Side-chain swaps in a minibinder against a DUF6275 family protein

The target, a DUF6275 family protein from Weissella confusa: MDAQKFINKAKRHIEYKTDVYEDDQFVVWQSKFLQNNKALISWIGTGMILVDGVERNVDYVEATYDVDKDEFYFDWYAKEANEAVKL

The starting binder, 91 residues long: MERVEIRLPNGRYVIIEKGPDRVTLFVRDGEGENLFQANRLPPRERLLEHADHLRRTTDDPVVVEGFASVILAGEGLSLEEAARRVARAAQ

Predicted structure:
């Protein structure tokens, strides 16, 4: 898919799912190989999605377009824990 | 705004741009199509999460070098060296 068209479609779907506005979404990186696309898209703060009726926090997403299937995949990510220690 | 462009023998080109609050890198084909883009604009606090995600999920040298190069350029690496790293991966 055209790279800008892919990003526009991905951001719109992310806004629909998370209520994070498109203008608050940042493309960390994107790539195109032949007509397949992938991107890491992130935002400030946390978003929310419903998974089987359960709200889950989401911080960033990996979006993929598979040209052979004409399908988008969204892999949702959130930081679970963080720790800083001196040993 | 600082900008470097390197044209590759295969017709692709690498562009890196550094502004006050962002660094952006492109790899484009001879027709101007974006084959790759990386940005150092997202909040700095997510930088380690994005680096860790990348390390677990891909070994595509353009993606690895492109993301690393925008990070390093934001930390003071020259844009020429950052672009050269990506140019080697993109050939």
């Amino acid at each position: 898919m055209d790279a800008q068209k892919f990003i526009n479609k991905a951001k719109r779907h992310i806004e629909y799912k998370t209520d994070v506005y498109e203008d608050d979404q940042f493309v960390v990186w994107q790539s195109k190989f032949l007509q397949n696309n992938k991107a890491l898209i992130s935002w400030i703060g946390t978003g929310m999605i419903l998974v089987d009726g359960v709200e889950r926090n989401v911080d960033y997403v990996e979006a993929t377009y598979d040209v052979d299937k004409d399908e988008f995949y969204f892999d949702w990510y959130a930081k679970e824990a963080n720790e800083a220690v001196k040993l | 705004m600082e900008r470097v462009e390197i044209r590759l023998p295969n017709g692709r080109y690498v562009i890196i741009e550094k502004g006050p609050d962002r660094v952006t890198l492109f790899v484009r084909d001879g027709e101007g199509e974006n084959l790759f883009q990386a940005n150092r604009l997202p909040p700095r606090e997510r930088l380690l999460e994005h680096a860790d995600h990348l390390r677990r999920t891909t070994d595509d040298p353009v993606v690895v070098e492109g993301f690393a190069s925008v990070i390093l350029a934001g930390e003071g690496l020259s844009l020429e060296e950052a672009a050269r790293r990506v140019a080697r991966a993109a050939q």

The site centred on a target strand running from Phe26 to Ser31 and the loop after it. The binder's fourth strand paired with this stretch through backbone hydrogen bonds, while its first helix lay across target Leu40, Tyr60 and Tyr77. All structures and outcomes here are a model's predictions, plausible but never checked by experiment. Each variant was built from the best design so far, called the working design, and compared with it.

The first variant put valine in place of Ala90, a third-helix residue with no steady target contact. Predicted affinity rose, and this became the working design. Val90 packed on target Phe33, as binder Arg12, Val27 and Leu35 now did too, while binder Pro42 left target Phe26. The larger side chain probably completed a nonpolar pocket for the Phe33 ring.

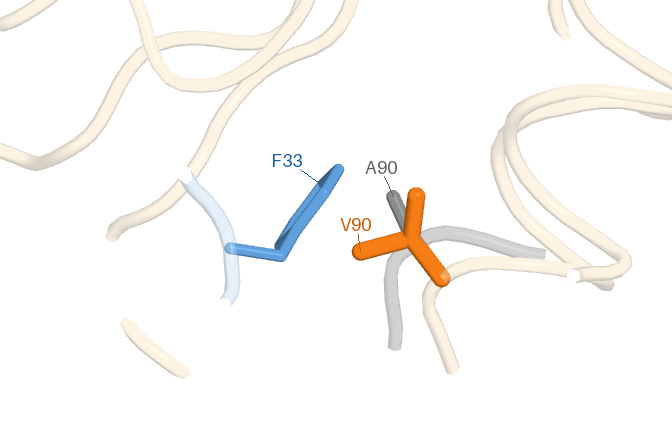
Valine in place of Ala90 beside target Phe33, with the old side chain gray, the new one orange and the target blue. In every panel, a dashed line is a polar contact in that particular model; only those that persist from model to model count as bonds in the text.

Next came aspartate in place of Leu35, methionine in place of Ala38 and leucine in place of Arg46. Leu35 had packed on target Phe33, Ala38 had grazed target Val28 and Trp29, and loop residue Arg46 had hydrogen-bonded to the backbone of target Trp43 and Gly45. The variant scored far below the working design, with no reliable pose. A charge beside Phe33 and the loss of arginine's hydrogen bonds were both plausible causes.

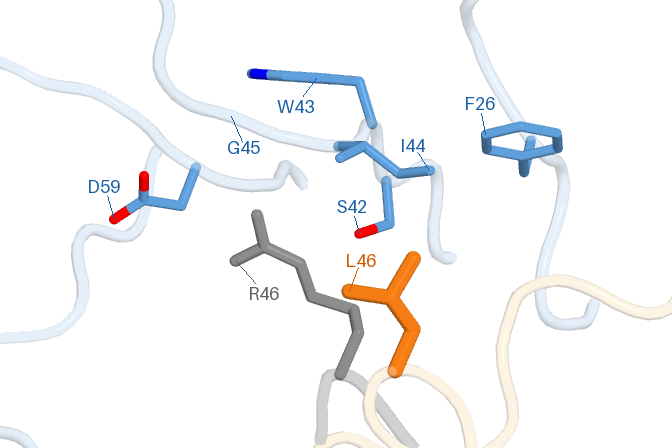
Leucine in place of Arg46, near target Trp43, Gly45 and Asp59.

Lysine went in place of both Arg12, which lay on target Phe33, and Glu33, a loop residue salt-bridged to target Lys32. Methionine in place of Leu41 altered a contact with target Phe26. Predicted affinity fell sharply, and the model could not settle on a complex. Lys33 may have repelled target Lys32, though no swap was tested alone.

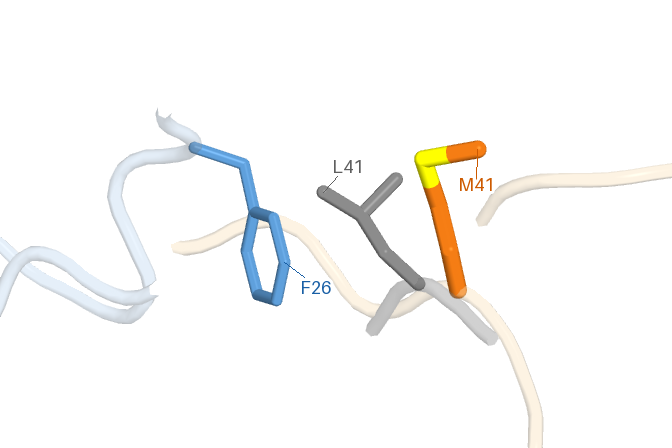
Methionine in place of Leu41 by target Phe26, with the variant laid onto the earlier pose.

Another variant combined asparagine in place of Arg12, on target Phe33, with two first-helix swaps: valine in place of Glu49, which rested on target Lys79, and tyrosine in place of Leu54, which brushed target Trp29. It scored far lower and had no dependable placement. Asparagine may have been too short to cover Phe33, or tyrosine too bulky for its space.

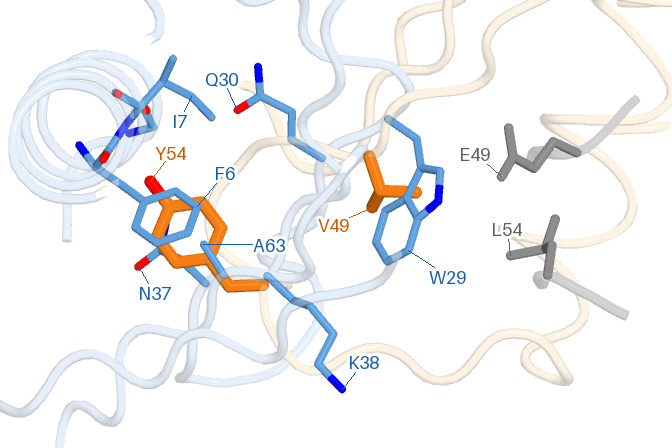
Valine in place of Glu49 and tyrosine in place of Leu54, laid onto the earlier pose, with target residues including Trp29 and Gln30.

Arginine in place of His50 was tried alone. This first-helix histidine had packed among target Phe26, Val28 and Leu40 and hydrogen-bonded to target Ser42. Predicted affinity dropped steeply, leaving no trustworthy pose. The mostly nonpolar site probably suited a compact ring with a polar edge better than a long, charged chain.

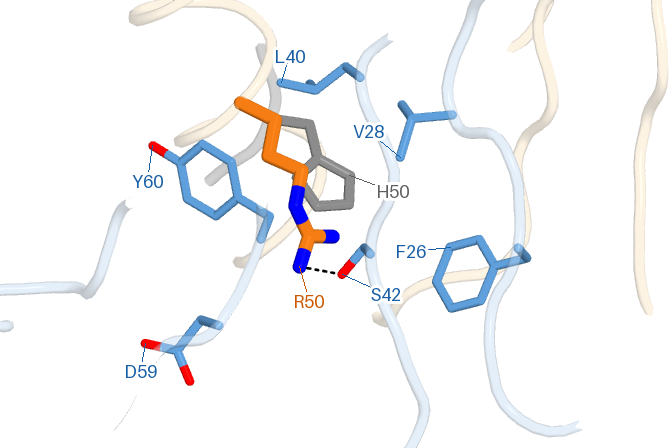
Arginine in place of His50, among target Phe26, Val28, Leu40 and Ser42.

Arginine in place of Glu33 came with serine in place of Asn39 and tyrosine in place of Glu49. The glutamates had touched target Lys32 and Lys79 respectively, and strand residue Asn39 had hydrogen-bonded to the backbone of target Val27 and Val28. The result scored far below the working design, its position unresolved. Removing acids from beside two lysines may have contributed.

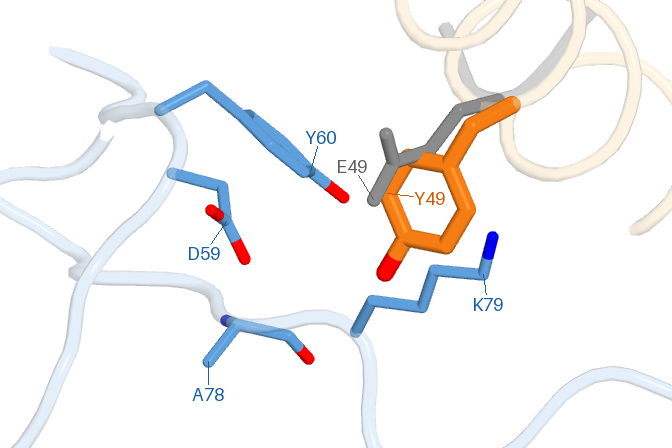
Tyrosine in place of Glu49, near target Asp59 and Lys79.

Tyrosine in place of Glu49, beside target Lys79, was also tried with tryptophan in place of Val27 and methionine in place of Phe36. Both of these binder strand residues had touched target Phe33, and Phe36 also lay on target Trp29 and Ser31. Predicted affinity fell a long way, and no clear pose emerged. Tryptophan could have crowded the Phe33 pocket while methionine removed a flat packing surface.

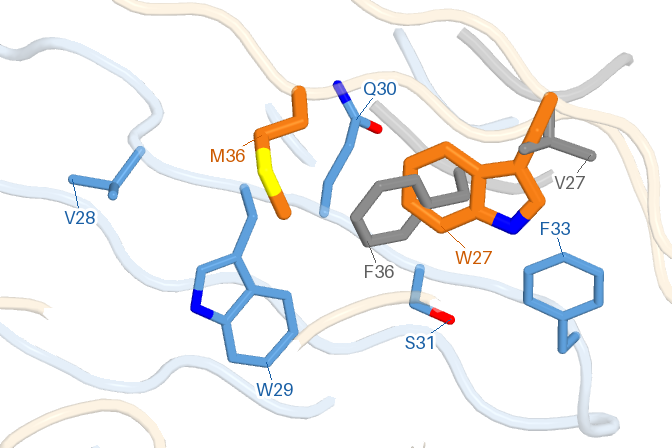
Methionine in place of Phe36 and tryptophan in place of Val27, laid onto the earlier pose near target Trp29, Ser31 and Phe33.

Methionine was then put in place of both Asn39 and Arg46, whose side chains had bonded to the target backbone at Val27 and at Trp43 and Gly45, respectively. This variant scored far lower, without a credible complex. Methionine's side chain cannot donate hydrogen bonds, which likely mattered at one or both positions.

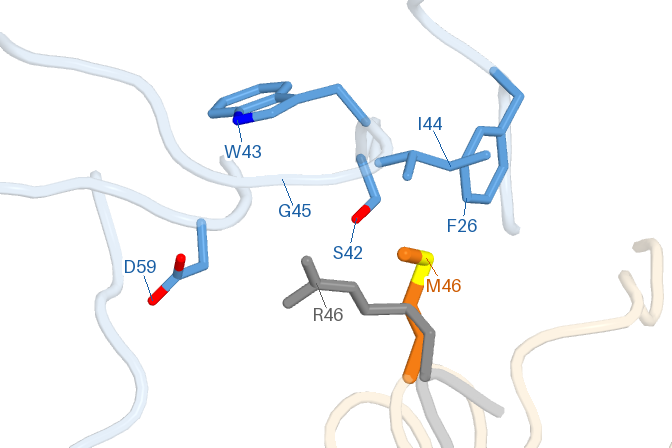
Methionine in place of Arg46, near target Trp43 and Gly45.

Arginine in place of Glu49, which sat on target Lys79 and near the like-charged target Asp59, was paired with tyrosine in place of Phe67, a second-helix residue on target Val28. Predicted affinity fell heavily. Arg49 formed a salt bridge with Asp59 and Tyr67 kept its contact, but binder Arg12, Val27 and Leu35 all lost target Phe33. The new ion pair apparently could not offset that lost packing.

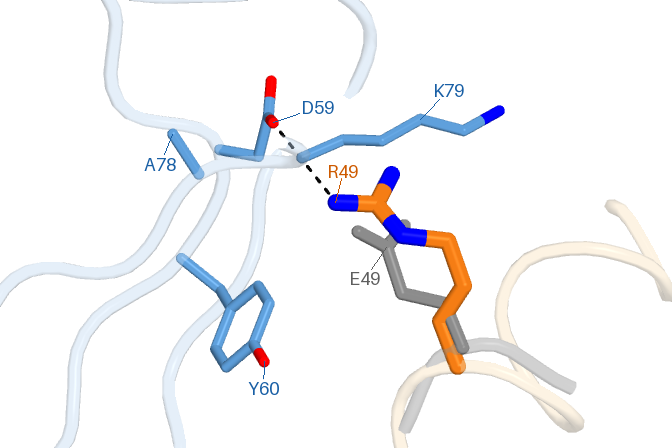
Arginine in place of Glu49, near target Asp59 and Lys79.

Valine in place of Ala38, which only skimmed target Val28 and Trp29, accompanied histidine in place of Arg46, the backbone partner of target Trp43 and Gly45. The pair scored far below the working design. Val38 packed on Trp29 and His46 on target Ile44, but arginine's hydrogen bonds were gone. Histidine was probably too short to reproduce them.

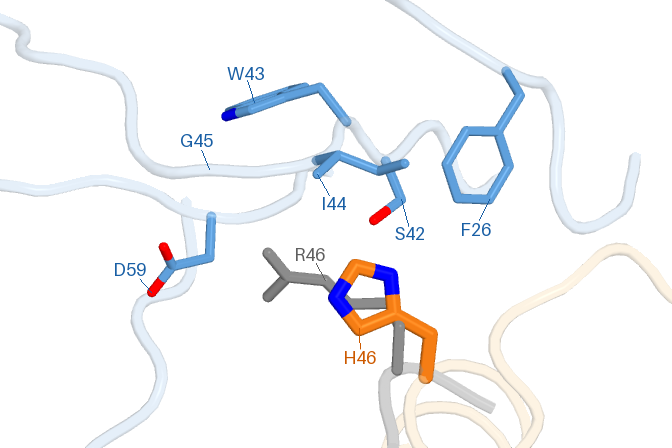
Histidine in place of Arg46, near target Trp43, Ile44 and Gly45.

The next variant had isoleucine in place of Glu33, glycine in place of Ala38 and leucine in place of Glu45. Glu33 had paired with target Lys32, Ala38 lay lightly against target Val28 and Trp29, and loop residue Glu45 had no lasting contact. The fall in predicted affinity was large, and the binder's placement uncertain. Glycine may have loosened the pairing strand, in addition to the salt bridge being removed.

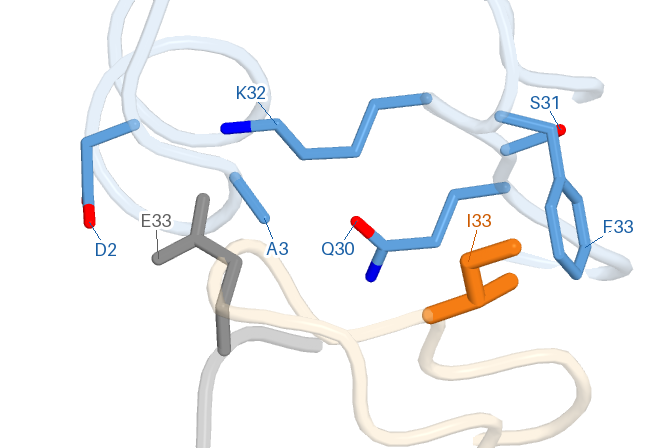
Isoleucine in place of Glu33, laid onto the earlier pose near target Asp2 and Lys32.

Phenylalanine went in place of both Val27 and Leu41, which had packed on target Phe33 and Phe26 respectively, and tyrosine in place of Arg46, the hydrogen-bond donor to target Trp43 and Gly45. The variant scored far lower and gave no convincing pose. The rings may have overfilled their spaces, and tyrosine lacks arginine's multiple donors.

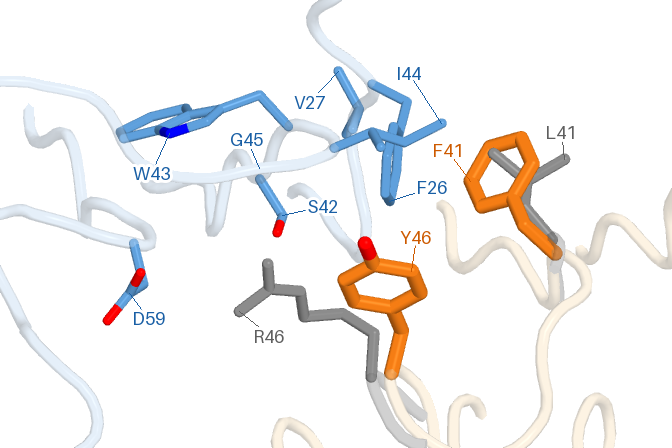
Tyrosine in place of Arg46 and phenylalanine in place of Leu41, near target Phe26, Trp43 and Gly45.

Aspartate in place of His53 was combined with leucine in place of Phe67, which lay on target Val28. First-helix His53 had packed on target Leu40, Tyr60 and Tyr77 and hydrogen-bonded to Tyr60 and target Glu62. Predicted affinity fell far. Asp53 kept only the Tyr60 bond, Leu67 scarcely reached Val28, and three binder contacts with target Phe33 disappeared. Losing both rings likely thinned the packing, and aspartate may have repelled Glu62.

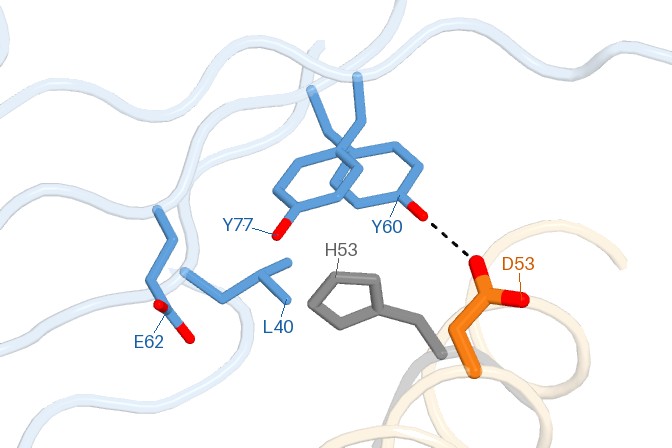
Aspartate in place of His53, among target Leu40, Tyr60, Glu62 and Tyr77.

Leucine went in place of Asn34, a loop residue grazing target Ala3, Gln30 and Lys32, and in place of Ala89, a third-helix residue without steady contact. With them came tyrosine in place of Phe67, on target Val28. This variant scored far above the working design and replaced it. Leu34 packed on Ala3, Tyr67 stayed on Val28, Leu89 made no steady contact, and binder Glu33 lost its salt bridge to Lys32. The new nonpolar contact was a plausible source of the gain, but was not isolated. Tyr67 had also appeared with Arg49, which pointed to the arginine as the likelier cause of that earlier fall.

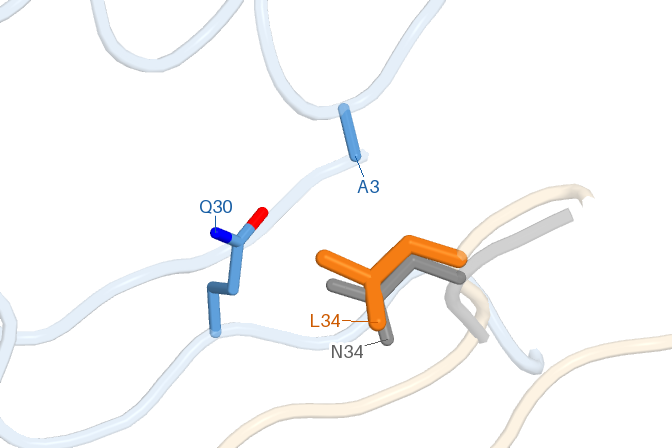
Leucine in place of Asn34, beside target Ala3 and Gln30.

Alanine in place of Ser69 changed a second-helix position with no regular target contact. Predicted affinity was essentially unchanged, and the serine stayed. Alanine made no steady contact either, as expected away from the interface.

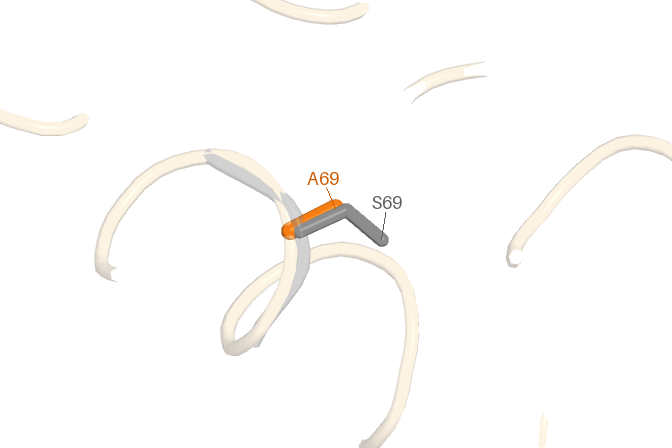
Alanine in place of Ser69, with no target residue near enough to draw.

Three side chains were shortened together: asparagine in place of Gln37, serine in place of Asn39 and aspartate in place of Glu49. They had bonded to target Gln30, bonded to target Val27 and Val28, and packed on target Lys79, respectively. The variant scored below the working design. Asn37 kept its contacts and Asp49 formed a salt bridge with Lys79, but Ser39 lost the Val27 bond and binder His53 lost its bond to target Tyr60. Those missing bonds may explain the decline.

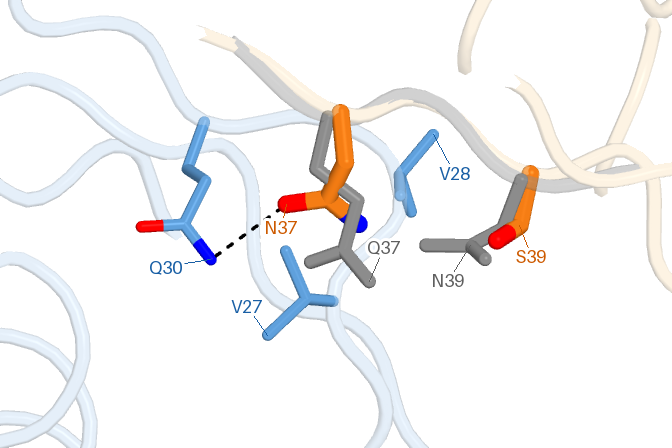
Asparagine in place of Gln37 and serine in place of Asn39, along target Val27, Val28 and Gln30.

Aspartate in place of Glu33, now merely close to the like-charged target Asp2, was tried with methionine in place of Leu54, at the fringe of target Trp29. The two designs scored about level, so neither swap was kept. Neither new residue held a steady contact, suggesting that little had been at stake.

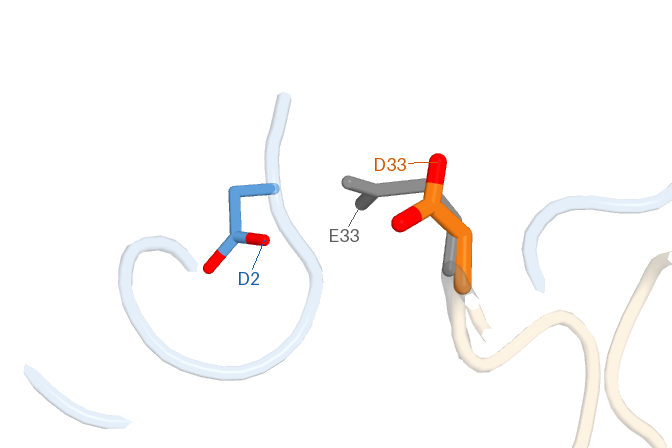
Aspartate in place of Glu33, near target Asp2.

Glutamate in place of Pro43, which packed on target Ile44, came with aspartate in place of Arg44, a loop neighbour without steady contact. Predicted affinity rose, and both swaps were kept. Both new residues packed on target Phe26, Glu43 retained Ile44, and binder Arg46 gained a hydrogen bond to the backbone of target Asp59. The loop may have settled closer to the target, although the contacts did not show why acids would suit it.

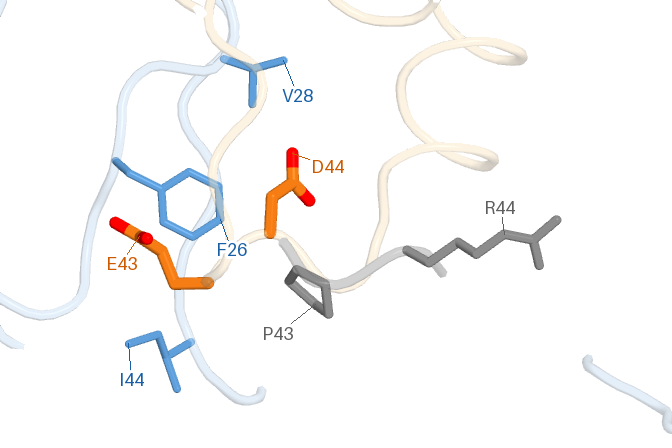
Glutamate in place of Pro43 and aspartate in place of Arg44 near target Phe26, Val28 and Ile44, with the old binder laid onto the new pose.

That design was the best overall, scoring far above the start with a confidently modelled interface. It carried Leu34, Glu43, Asp44, Tyr67, Leu89 and Val90.

Its sequence: MERVEIRLPNGRYVIIEKGPDRVTLFVRDGEGELLFQANRLPEDERLLEHADHLRRTTDDPVVVEGYASVILAGEGLSLEEAARRVARLVQ

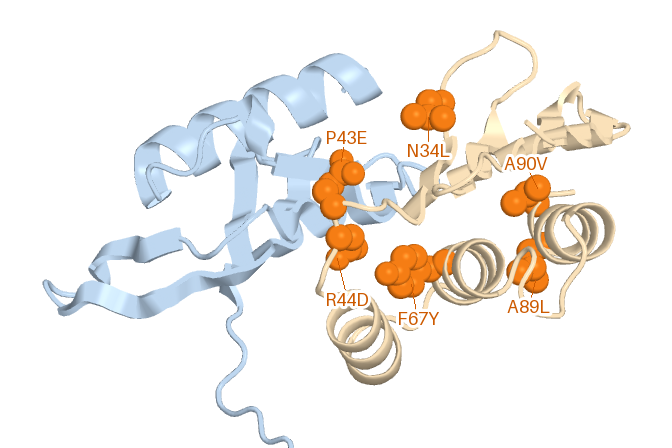
The final complex, with the target pale blue, the binder pale orange and the changed side chains as orange spheres.

The predictions favored a binder that paired with the target strand through Leu35, Gln37 and Asn39 and enclosed target Phe33 with Arg12, Val27, Leu35, Phe36 and Val90. They favored compact rings with polar edges at binder positions 50 and 53, against target Leu40 and Tyr60, and a long hydrogen-bond donor at 46 for the target backbone around Trp43. The best design also placed leucine on target Ala3, an aromatic ring on target Val28 and its 41 to 44 loop on target Phe26. The clearest swap to avoid was arginine at 50. On the weaker evidence of combined swaps, the predictions also disfavored replacing Arg46 or Asn39, bulky rings at binder position 27, aspartate at 35 or 53, and giving up the acids at 33 and 49.